The target is a BlaI/MecI/CopY family transcriptional regulator: MVPLPIVFDPGKEGLEKVLRDYQIEALRVVWANAERGVTSREVWESVKRALEGVKTISRASIINFLNAMCDDGILRYKEETCKGGMRRKYFPALDEEGFKKYIAQTVIESLLRDFPEQTLEAIREALSRHPELADKLRSLI

The starting binder is a nanobody (VHH): QLQLVESGGGLVQAGGSMRLSCAASRNTSLYVVGWHRQAPGKQRELVAKIALRVTHYADSVKGRFTISRDNTKNTVYLQMNSLKVEDTAVYYCAARGPLGPKDYWGQGTQVTVSS

The two are predicted to dock like this:
């Protein structure tokens, strides 16, 4: 099994908490093309344009990332015939909101497992500083 | 700490069916859970895996085997249909968590397909 690049960094913002910049761009390309799907070449070309002047990313890095995301159930693929053999088209298995939920569930369940009382207290204290979120949580349970 | 216990193996005639179960000691809904098998004298190979709602199958079992997950019972199943003698192996359940590199393995269950 190929592990996720899974260091959760609370000091990063947004999806950078769990992904590098090129990986975020790759996922966004797949999410934006959910019905049609995209090949690794199409993702690589789009990521290359998005990061032009910042860094260079190999097509191999894109392929490895897309396949790791399929291994973890975040993406899926279909194989299709093309010139020169077979190619993969990649599709979302989770959309962006589903991926954000997956991150939150993973971290929260890990903390609740090992630090149940401390995690509950930390959540209570965090919600005291965010009354709108506290009200929203109350309406959900 | 996660424990995996396989069950459901045994002896079956070629063309028959069998269902393996992998019971986990806690919730594995976010885990990648799979079945591997090792035939005598061969390397262990992936048979099927499920990650969230996405399944993957080895080419040798596509159309004959189905992996499924019941999160209310913390159990992953492998339904094996149209069994062949070459499916004879020890079948292992394995799991990998979303944020950890550690793989967890069961002790295995023997499946023997006779002609």
């Amino acid at each position: 099994m190929v592990p996720l690049p899974i260091v959760f960094d609370p000091g990063k913002e947004g999806l950078e908490k769990v992904l590098r910049d090129y990986q975020i761009e790759a996922l966004r390309v797949v999410w934006a093309n959910a019905e049609r799907g995209v090949t690794s070449r199409e993702v690589w070309e789009s990521v290359k344009r998005a990061l032009e002047g910042v860094k260079t990313i190999s097509r191999a890095s894109i392929i490895n990332f897309l396949n790791a995301m399929c291994d973890d159930g975040i993406l899926r693929y279909k194989e299709e015939t093309c010139k020169g053999g077979m190619r993969r088209k990649y599709f979302p298995a989770l959309d962006e909101e589903g991926f954000k939920k997956y991150i939150a569930q993973t971290v929260i369940e890990s903390l609740l497992r090992d630090f149940p009382e401390q995690t509950l207290e930390a959540i209570r204290e965090a919600l005291s500083r965010h009354p709108e979120l506290a009200d929203k949580l109350r309406s959900l349970i | 700490q996660l424990q995996l216990v396989e069950s459901g193996g045994g002896l079956v005639q070629a063309g028959g069916s069998m269902r393996l179960s992998c019971a986990a000691s806690r919730n594995t809904s976010l885990y990648v859970v799979g079945w591997h098998r090792q035939a005598p004298g061969k390397q262990r190979e992936l048979v099927a895996k499920i990650a969230l709602r996405v399944t993957h199958y080895a080419d040798s079992v596509k159309g004959r085997f189905t992996i499924s997950r019941d999160n209310t019972k913390n159990t992953v199943y492998l339904q094996m249909n149209s069994l062949k003698v070459e499916d004879t192996a020890v079948y292992y359940c394995a799991a990998r968590g979303p944020l950890g590199p550690k793989d967890y393995w069961g002790q295995g269950t023997q499946v023997t397909v006779s002609s």

The site combines an acidic spot, target Asp71 and Asp72, with a helix carrying Tyr102, Gln105, Thr106 and Arg113 and the nearby loop residues Ile6, Gly73 and Leu94. Binder Lys49 and Arg96 form salt bridges with the acidic pair. The nanobody also makes contact through Arg26 and Leu30 in CDR1, Ala51, Leu52 and Val54 in CDR2, and Pro98 and Leu99 in CDR3. Numbering is sequential along each chain and follows no antibody scheme.

All structures here are predicted, and every verdict on binding is computed from them rather than measured. Each mutant is made from, and compared with, the best design so far, called the parent.

Swapping valine 32 to isoleucine in CDR1 and proline 98 to valine in CDR3 puts the first mutant far behind in the prediction. In the parent, binder Val32 grazes target Asp71 and Asp72, while Pro98 rests against target Tyr102 and Thr106. The mutant cannot be placed reliably on the target, and neither swap can be singled out as the cause.

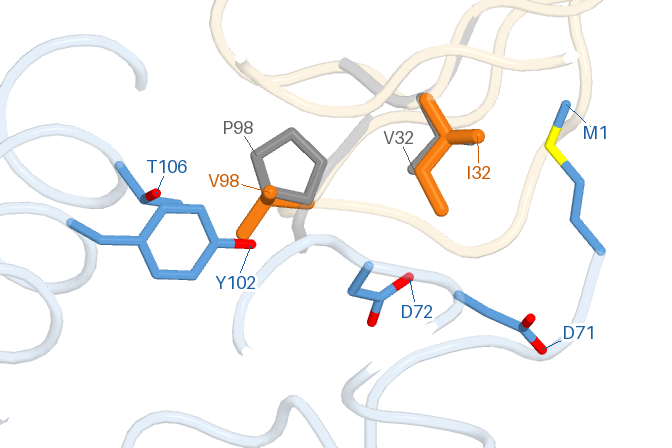
Valine 32 to isoleucine and proline 98 to valine, laid onto the parent's pose near target Asp71, Asp72, Tyr102 and Thr106, with old side chains gray, new ones orange and target residues blue. Throughout, dashed lines are the polar contacts of just the one model drawn; the text follows the consensus of the predictions, so the two can differ.

Proline 98 to glycine, on its own, is predicted to bind far worse. The ring that lay against target Tyr102 and Thr106 is gone, and no dependable complex emerges. Glycine removes nonpolar surface and frees the backbone, which may leave this version of CDR3 with too little to hold it in place.

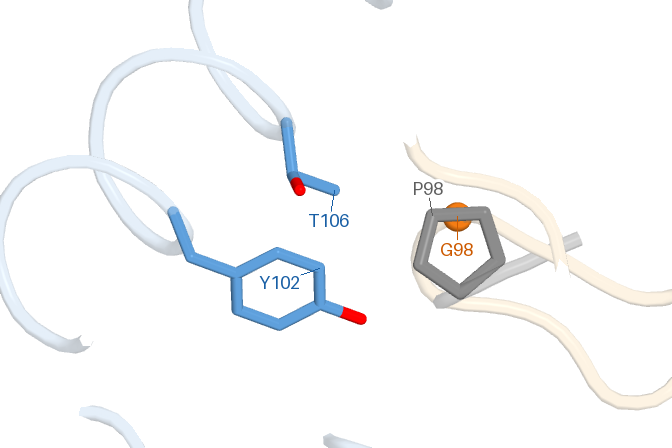
Proline 98 to glycine, beside target Tyr102 and Thr106.

With proline 98 to glycine and leucine 99 to phenylalanine together, the modelled interaction gets stronger. Gly98 only brushes target Tyr102 and Thr106. However, where Leu99 met target Ile6 and Thr106, Phe99 also reaches Val18, Ile103 and Val107, and binder Lys49 now packs against target Asp71. Since the glycine alone is unfavorable, the recovery belongs to the phenylalanine, whose larger ring probably fills a hydrophobic pocket more completely. This mutant becomes the parent.

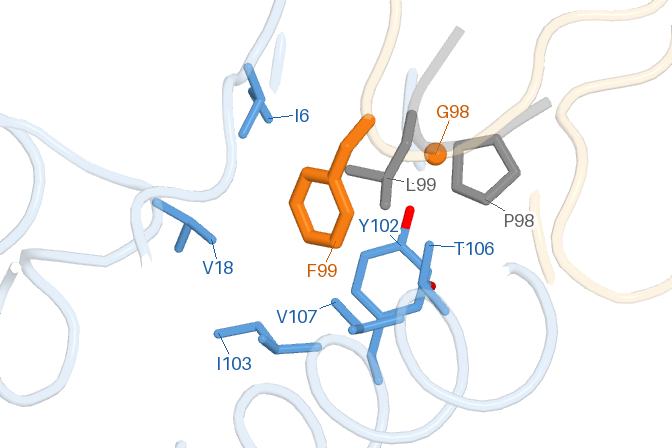
Proline 98 to glycine and leucine 99 to phenylalanine, among target Ile6, Val18, Tyr102, Ile103, Thr106 and Val107.

Valine 54 to methionine in CDR2 is computed to be highly unfavorable. The valine sits against target Gly73, whereas the methionine mutant has no convincing placement. Packing on a glycine means lying close to the target's backbone, so there may be room here for a short branched side chain but not a long one.

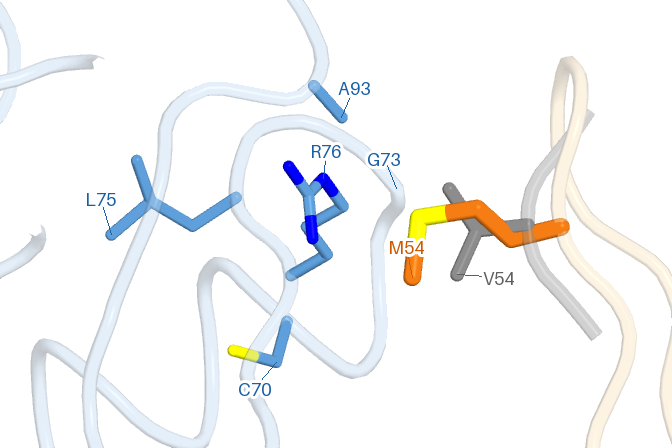
Valine 54 to methionine, with target Cys70, Gly73, Leu75, Arg76 and Ala93.

Changing arginine 53 to glutamate, also in CDR2, gives a mutant that comes out ahead in the prediction. Neither side chain keeps a consistent contact with the target, though binder Phe99 picks up target Phe8. Reversing the charge could alter longer-range electrostatics or the loop's shape, but the contacts offer no direct explanation. Glu53 is carried forward.

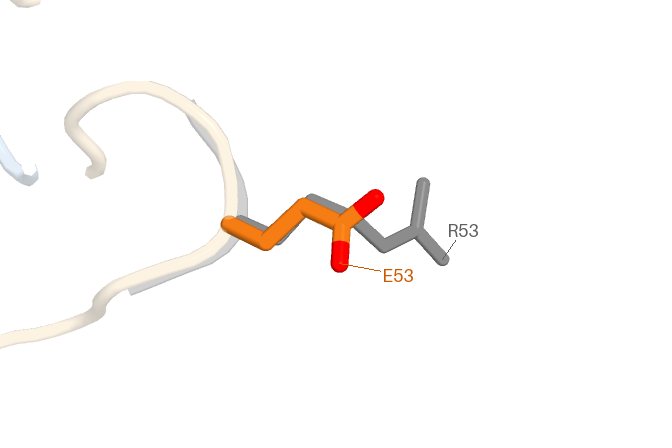
Arginine 53 to glutamate, with no target residue close enough to be drawn.

When lysine 49 is swapped to asparagine in CDR2, the modelled interaction gets much weaker. Lys49 forms a salt bridge with target Asp71, and without it the nanobody's position becomes uncertain. Asparagine is both shorter and neutral, which suggests that this acidic spot needs a partner with reach, positive charge or both.

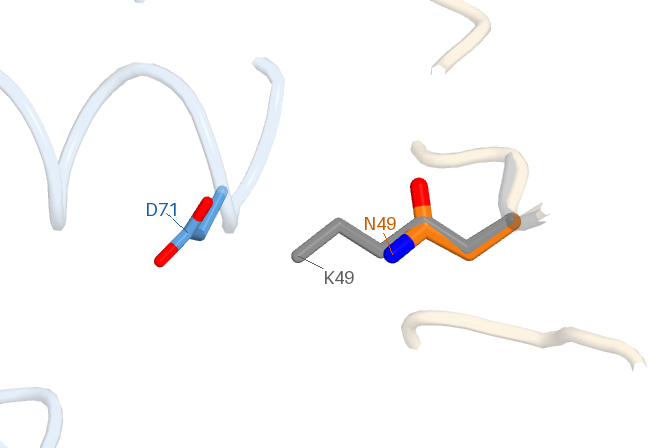
Lysine 49 to asparagine, laid onto the parent's pose beside target Asp71.

A mutant combining tyrosine 31 to arginine in CDR1 with glycine 98 to asparagine is predicted to bind far worse. Both original residues make only light contact, Tyr31 with target Arg113 and Gly98 with target Ile6, Tyr102 and Thr106. The mutant yields no trustworthy arrangement. Repulsion from Arg113 and crowding beside binder Phe99 are both plausible, but the two cannot be separated.

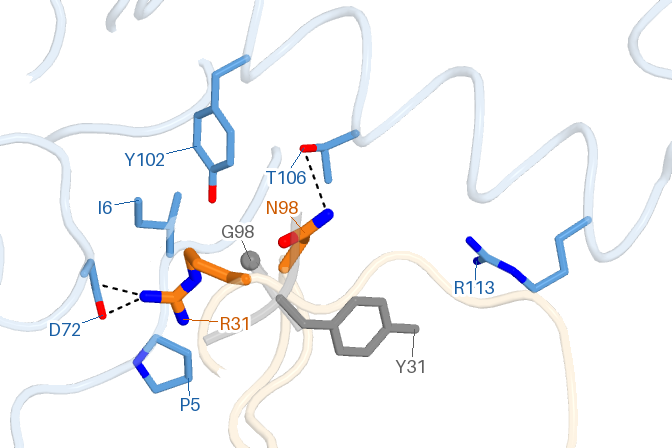
Tyrosine 31 to arginine and glycine 98 to asparagine, near target Ile6, Tyr102, Thr106 and Arg113.

Tyrosine 31 to aspartate, as a single swap, falls far behind in the prediction. An acid might be expected to pair with target Arg113, which the tyrosine just reaches, yet no reliable binding mode appears. That faint contact hardly explains so large a loss. The aromatic ring may instead support the shape of the binder's loops.

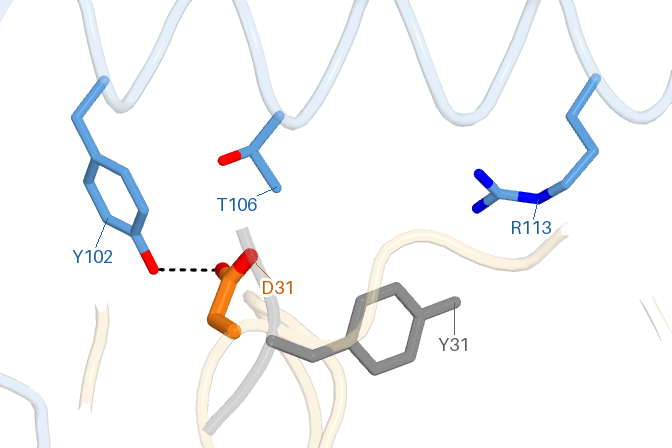
Tyrosine 31 to aspartate, with target Tyr102, Thr106 and Arg113.

Pairing alanine 51 to serine in CDR2 with phenylalanine 99 to isoleucine is computed to be strongly unfavorable. In the parent, Ala51 lies against target Asp72, and Phe99 sits among target Ile6, Phe8, Ile103, Thr106 and Val107. The mutant docks differently, with Ser51 hydrogen-bonded to target Glu25 and Ile99 against target Asn33, Val38 and Glu42. Losing the ring may release the original site, although the serine could contribute too.

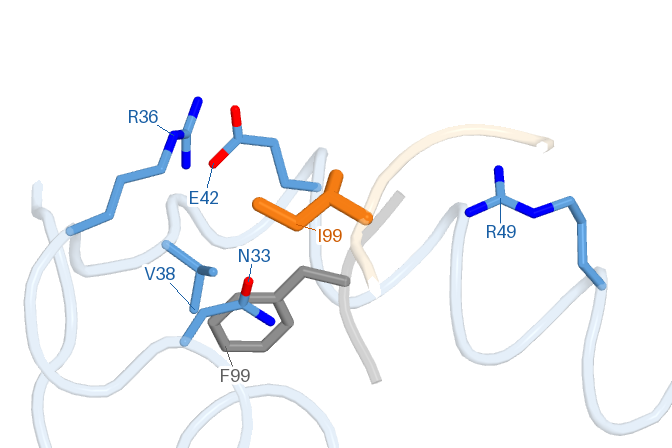
Phenylalanine 99 to isoleucine, with the parent laid onto the mutant's pose near target Asn33, Val38 and Glu42.

With arginine 26 changed to lysine in CDR1, the nanobody is predicted to bind worse. Either residue lies against target Arg113 and puts a positive charge close to it, so the like-charge pairing remains. Binder Phe99 even gains a contact with target Val18. These contacts do not account for the decline.

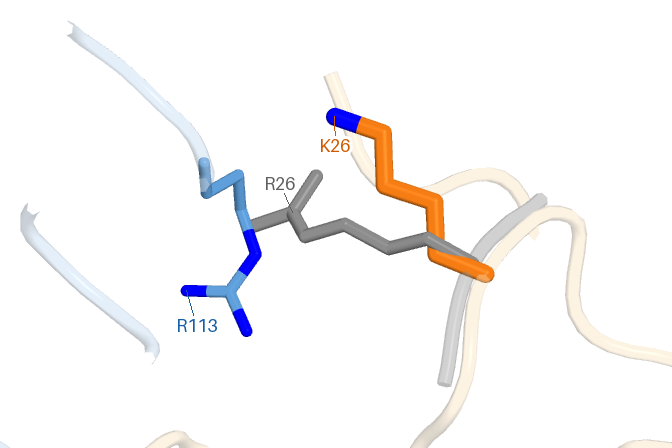
Arginine 26 to lysine, next to target Arg113.

Glycine 98 to leucine together with phenylalanine 99 to leucine makes the modelled interaction far weaker. The parent's Gly98 skims the target while Phe99 occupies the pocket around target Ile6 and Ile103, but the mutant finds no well-defined position. It adds bulk at 98 and gives up the aromatic ring at 99, and either could keep CDR3 from seating.

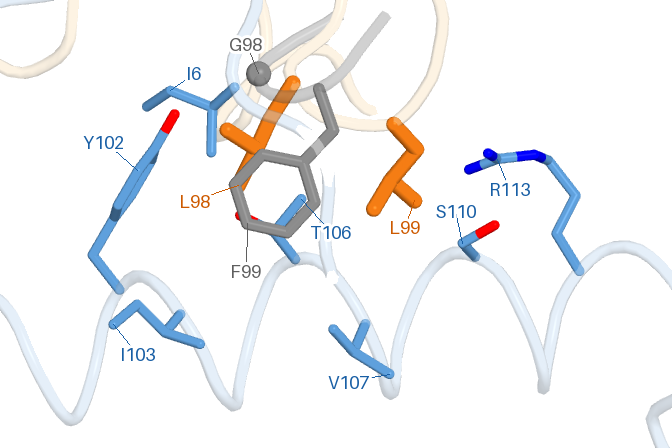
Glycine 98 to leucine and phenylalanine 99 to leucine, laid onto the parent's pose by target Ile6, Tyr102, Ile103, Thr106 and Val107.

Arginine 26 to leucine leaves predicted binding about the same. The swap removes the positive charge beside target Arg113, but it also loses most of the packing against that residue. The two effects may cancel, and the parent keeps Arg26.

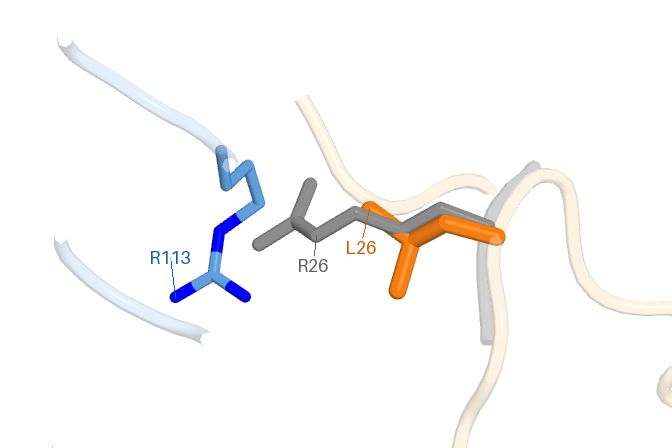
Arginine 26 to leucine, next to target Arg113.

Swapping proline 101 to glycine in CDR3 is computed to be favorable. Position 101 has no lasting contact with the target before or after, while nearby Phe99 regains target Val18. A more flexible backbone may help the ring settle. The Val18 contact also appears in the unfavorable Lys26 mutant, however, so it is not a sufficient explanation. Gly101 joins the parent.

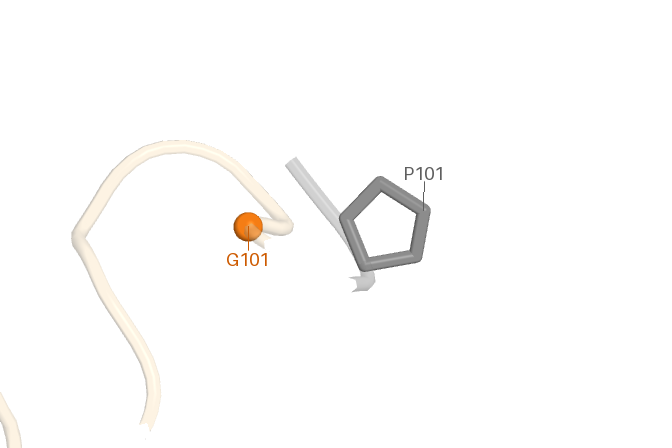
Proline 101 to glycine, with no target residue close enough to be drawn.

The mutant carrying alanine 51 to phenylalanine and leucine 52 to serine comes out far behind in the prediction. Phe51 leaves target Asp72 for Gly73, Leu94 and Tyr102, taking over the surface that Leu52 covered, while Ser52 holds no stable contact. Binder Val54 shifts from target Gly73 to Ala93. Binder Val32 gains packing on target Asp72, and Lys49 a hydrogen bond to the backbone of target Cys70, but these apparently do not make up for the rearranged CDR2 contacts.

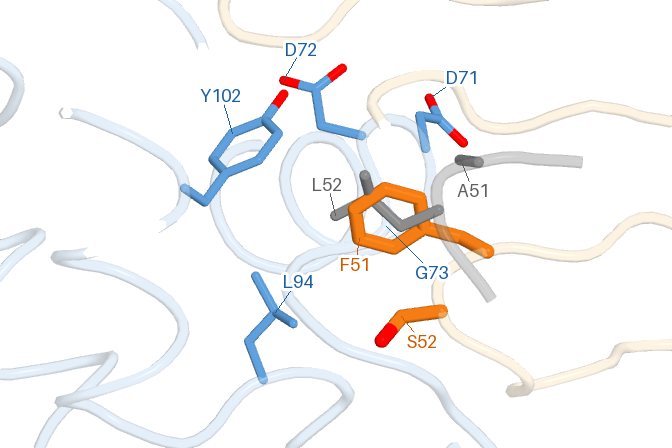
Alanine 51 to phenylalanine and leucine 52 to serine, with target Asp71, Asp72, Gly73, Leu94 and Tyr102.

Arginine 26 to tyrosine comes out roughly level with the parent in the prediction. Tyrosine keeps the packing on target Arg113 and removes the like charge, so the lack of a gain suggests that repulsion costs little here. The swap is not kept.

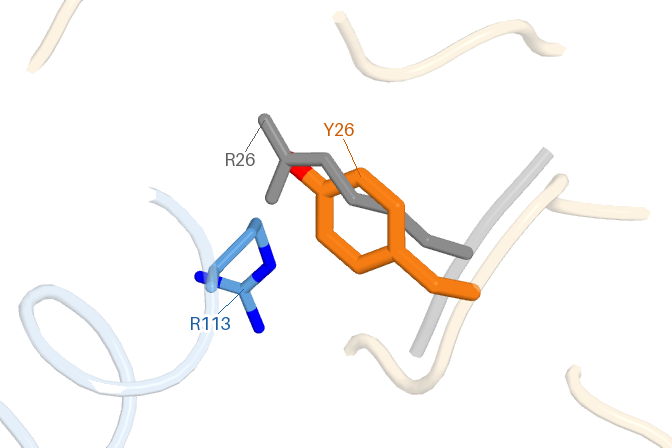
Arginine 26 to tyrosine, next to target Arg113.

Changing leucine 30 to methionine in CDR1 makes little difference to the modelled interaction. Both side chains rest on target Tyr102 and Gln105. This face of the helix seems to accept either of these similarly sized nonpolar residues, and Leu30 stays.

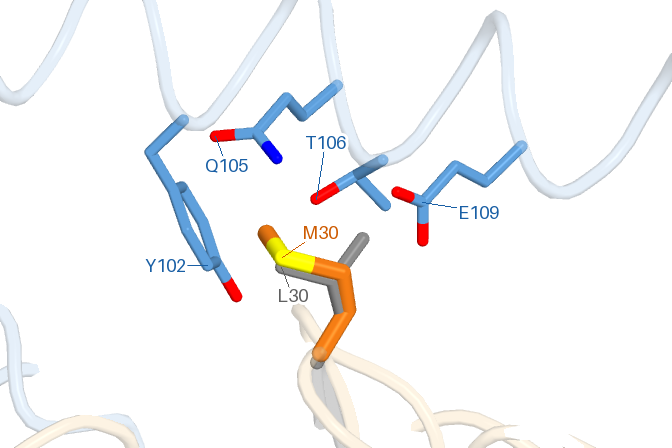
Leucine 30 to methionine, with target Tyr102, Gln105, Thr106 and Glu109.

Alanine 51 to histidine is predicted to bind much worse. In place of alanine's contact with target Asp72, histidine meets target Gly73 and Tyr102 and hydrogen-bonds to the Gly73 backbone. Binder Val32 gains packing on Asp72, but Val54 loses Gly73, and Lys49 trades its salt bridge with target Asp71 for a hydrogen bond to the backbone of target Cys70. As with phenylalanine here, a bulky residue appears to make its own contacts at its neighbors' expense.

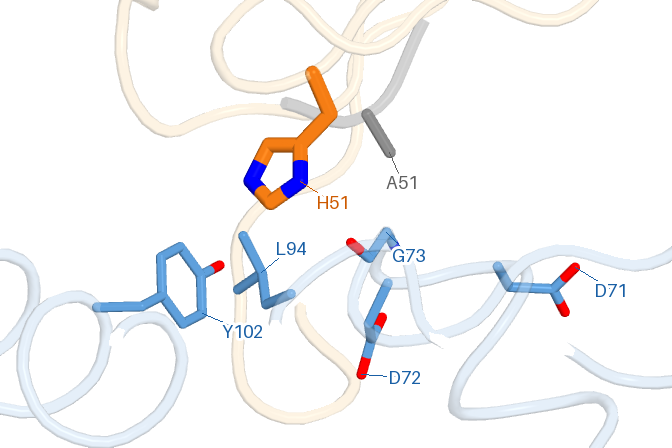
Alanine 51 to histidine, with target Asp71, Asp72, Gly73, Leu94 and Tyr102.

Tyrosine 31 to glutamate, combined with histidine 56 to asparagine in CDR2, is computed to be very unfavorable. In the parent, Tyr31 and His56 make glancing contact with target Arg113 and Tyr77, respectively. The mutant cannot be positioned with any certainty. This agrees with the other replacements of Tyr31, though the swap at 56 may share the responsibility.

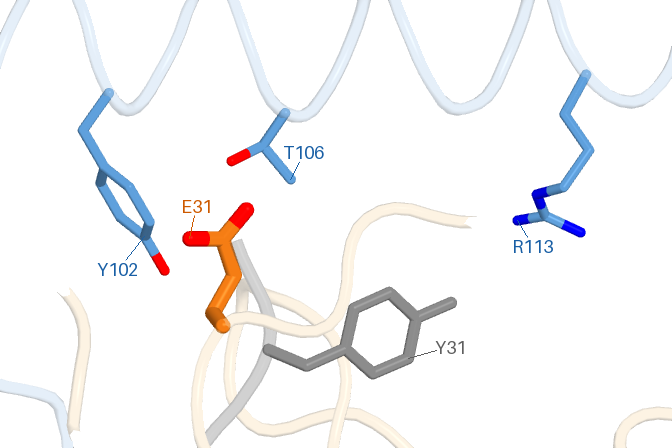
Tyrosine 31 to glutamate, with target Tyr102, Thr106 and Arg113.

The best design overall carries arginine 53 to glutamate, proline 98 to glycine, leucine 99 to phenylalanine and proline 101 to glycine. It is predicted to bind far better than the starting nanobody, with moderate confidence in the modelled interface.

Its sequence is: QLQLVESGGGLVQAGGSMRLSCAASRNTSLYVVGWHRQAPGKQRELVAKIALEVTHYADSVKGRFTISRDNTKNTVYLQMNSLKVEDTAVYYCAARGGFGGKDYWGQGTQVTVSS

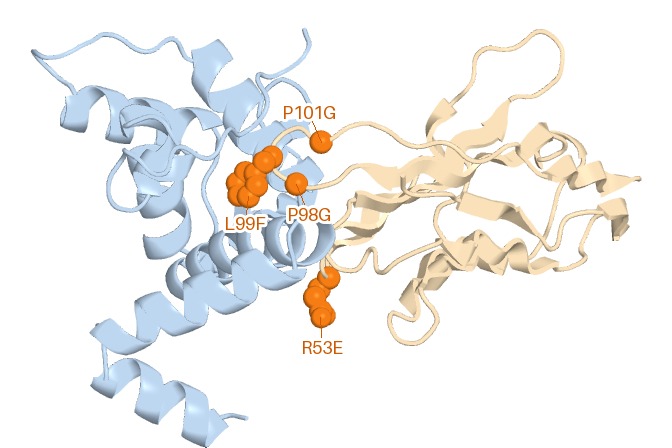
The whole final complex, with the target pale blue, the binder pale orange and the side chains that differ from the start as orange spheres.

Against this target, the predictions favor a hydrophobic anchor backed by salt bridges. The anchor is an aromatic ring at binder position 99, set among target Ile6, Val18, Ile103 and Thr106. The bridges come from long, positive side chains, with binder Lys49 facing target Asp71 and Arg96 facing Asp72, although Arg96 is never varied. Around them, the models prefer a small residue at 51, a compact valine at 54, leucine at 52 against target Leu94 and Tyr102, and leucine or methionine at 30. With Phe99 present, glycine is accommodated at 98, and Gly101 and Glu53 are favorable without steadily touching the target. Binder position 26 accepts arginine, leucine or tyrosine about equally, and lysine less well.

The swaps to avoid, by the same predictions, are those that add bulk at binder positions 51 or 54, remove the charge at 49, or put a charged residue in place of Tyr31. Enlarging Gly98 and replacing Phe99 with an aliphatic residue also look unfavorable, though that evidence comes mostly from paired swaps.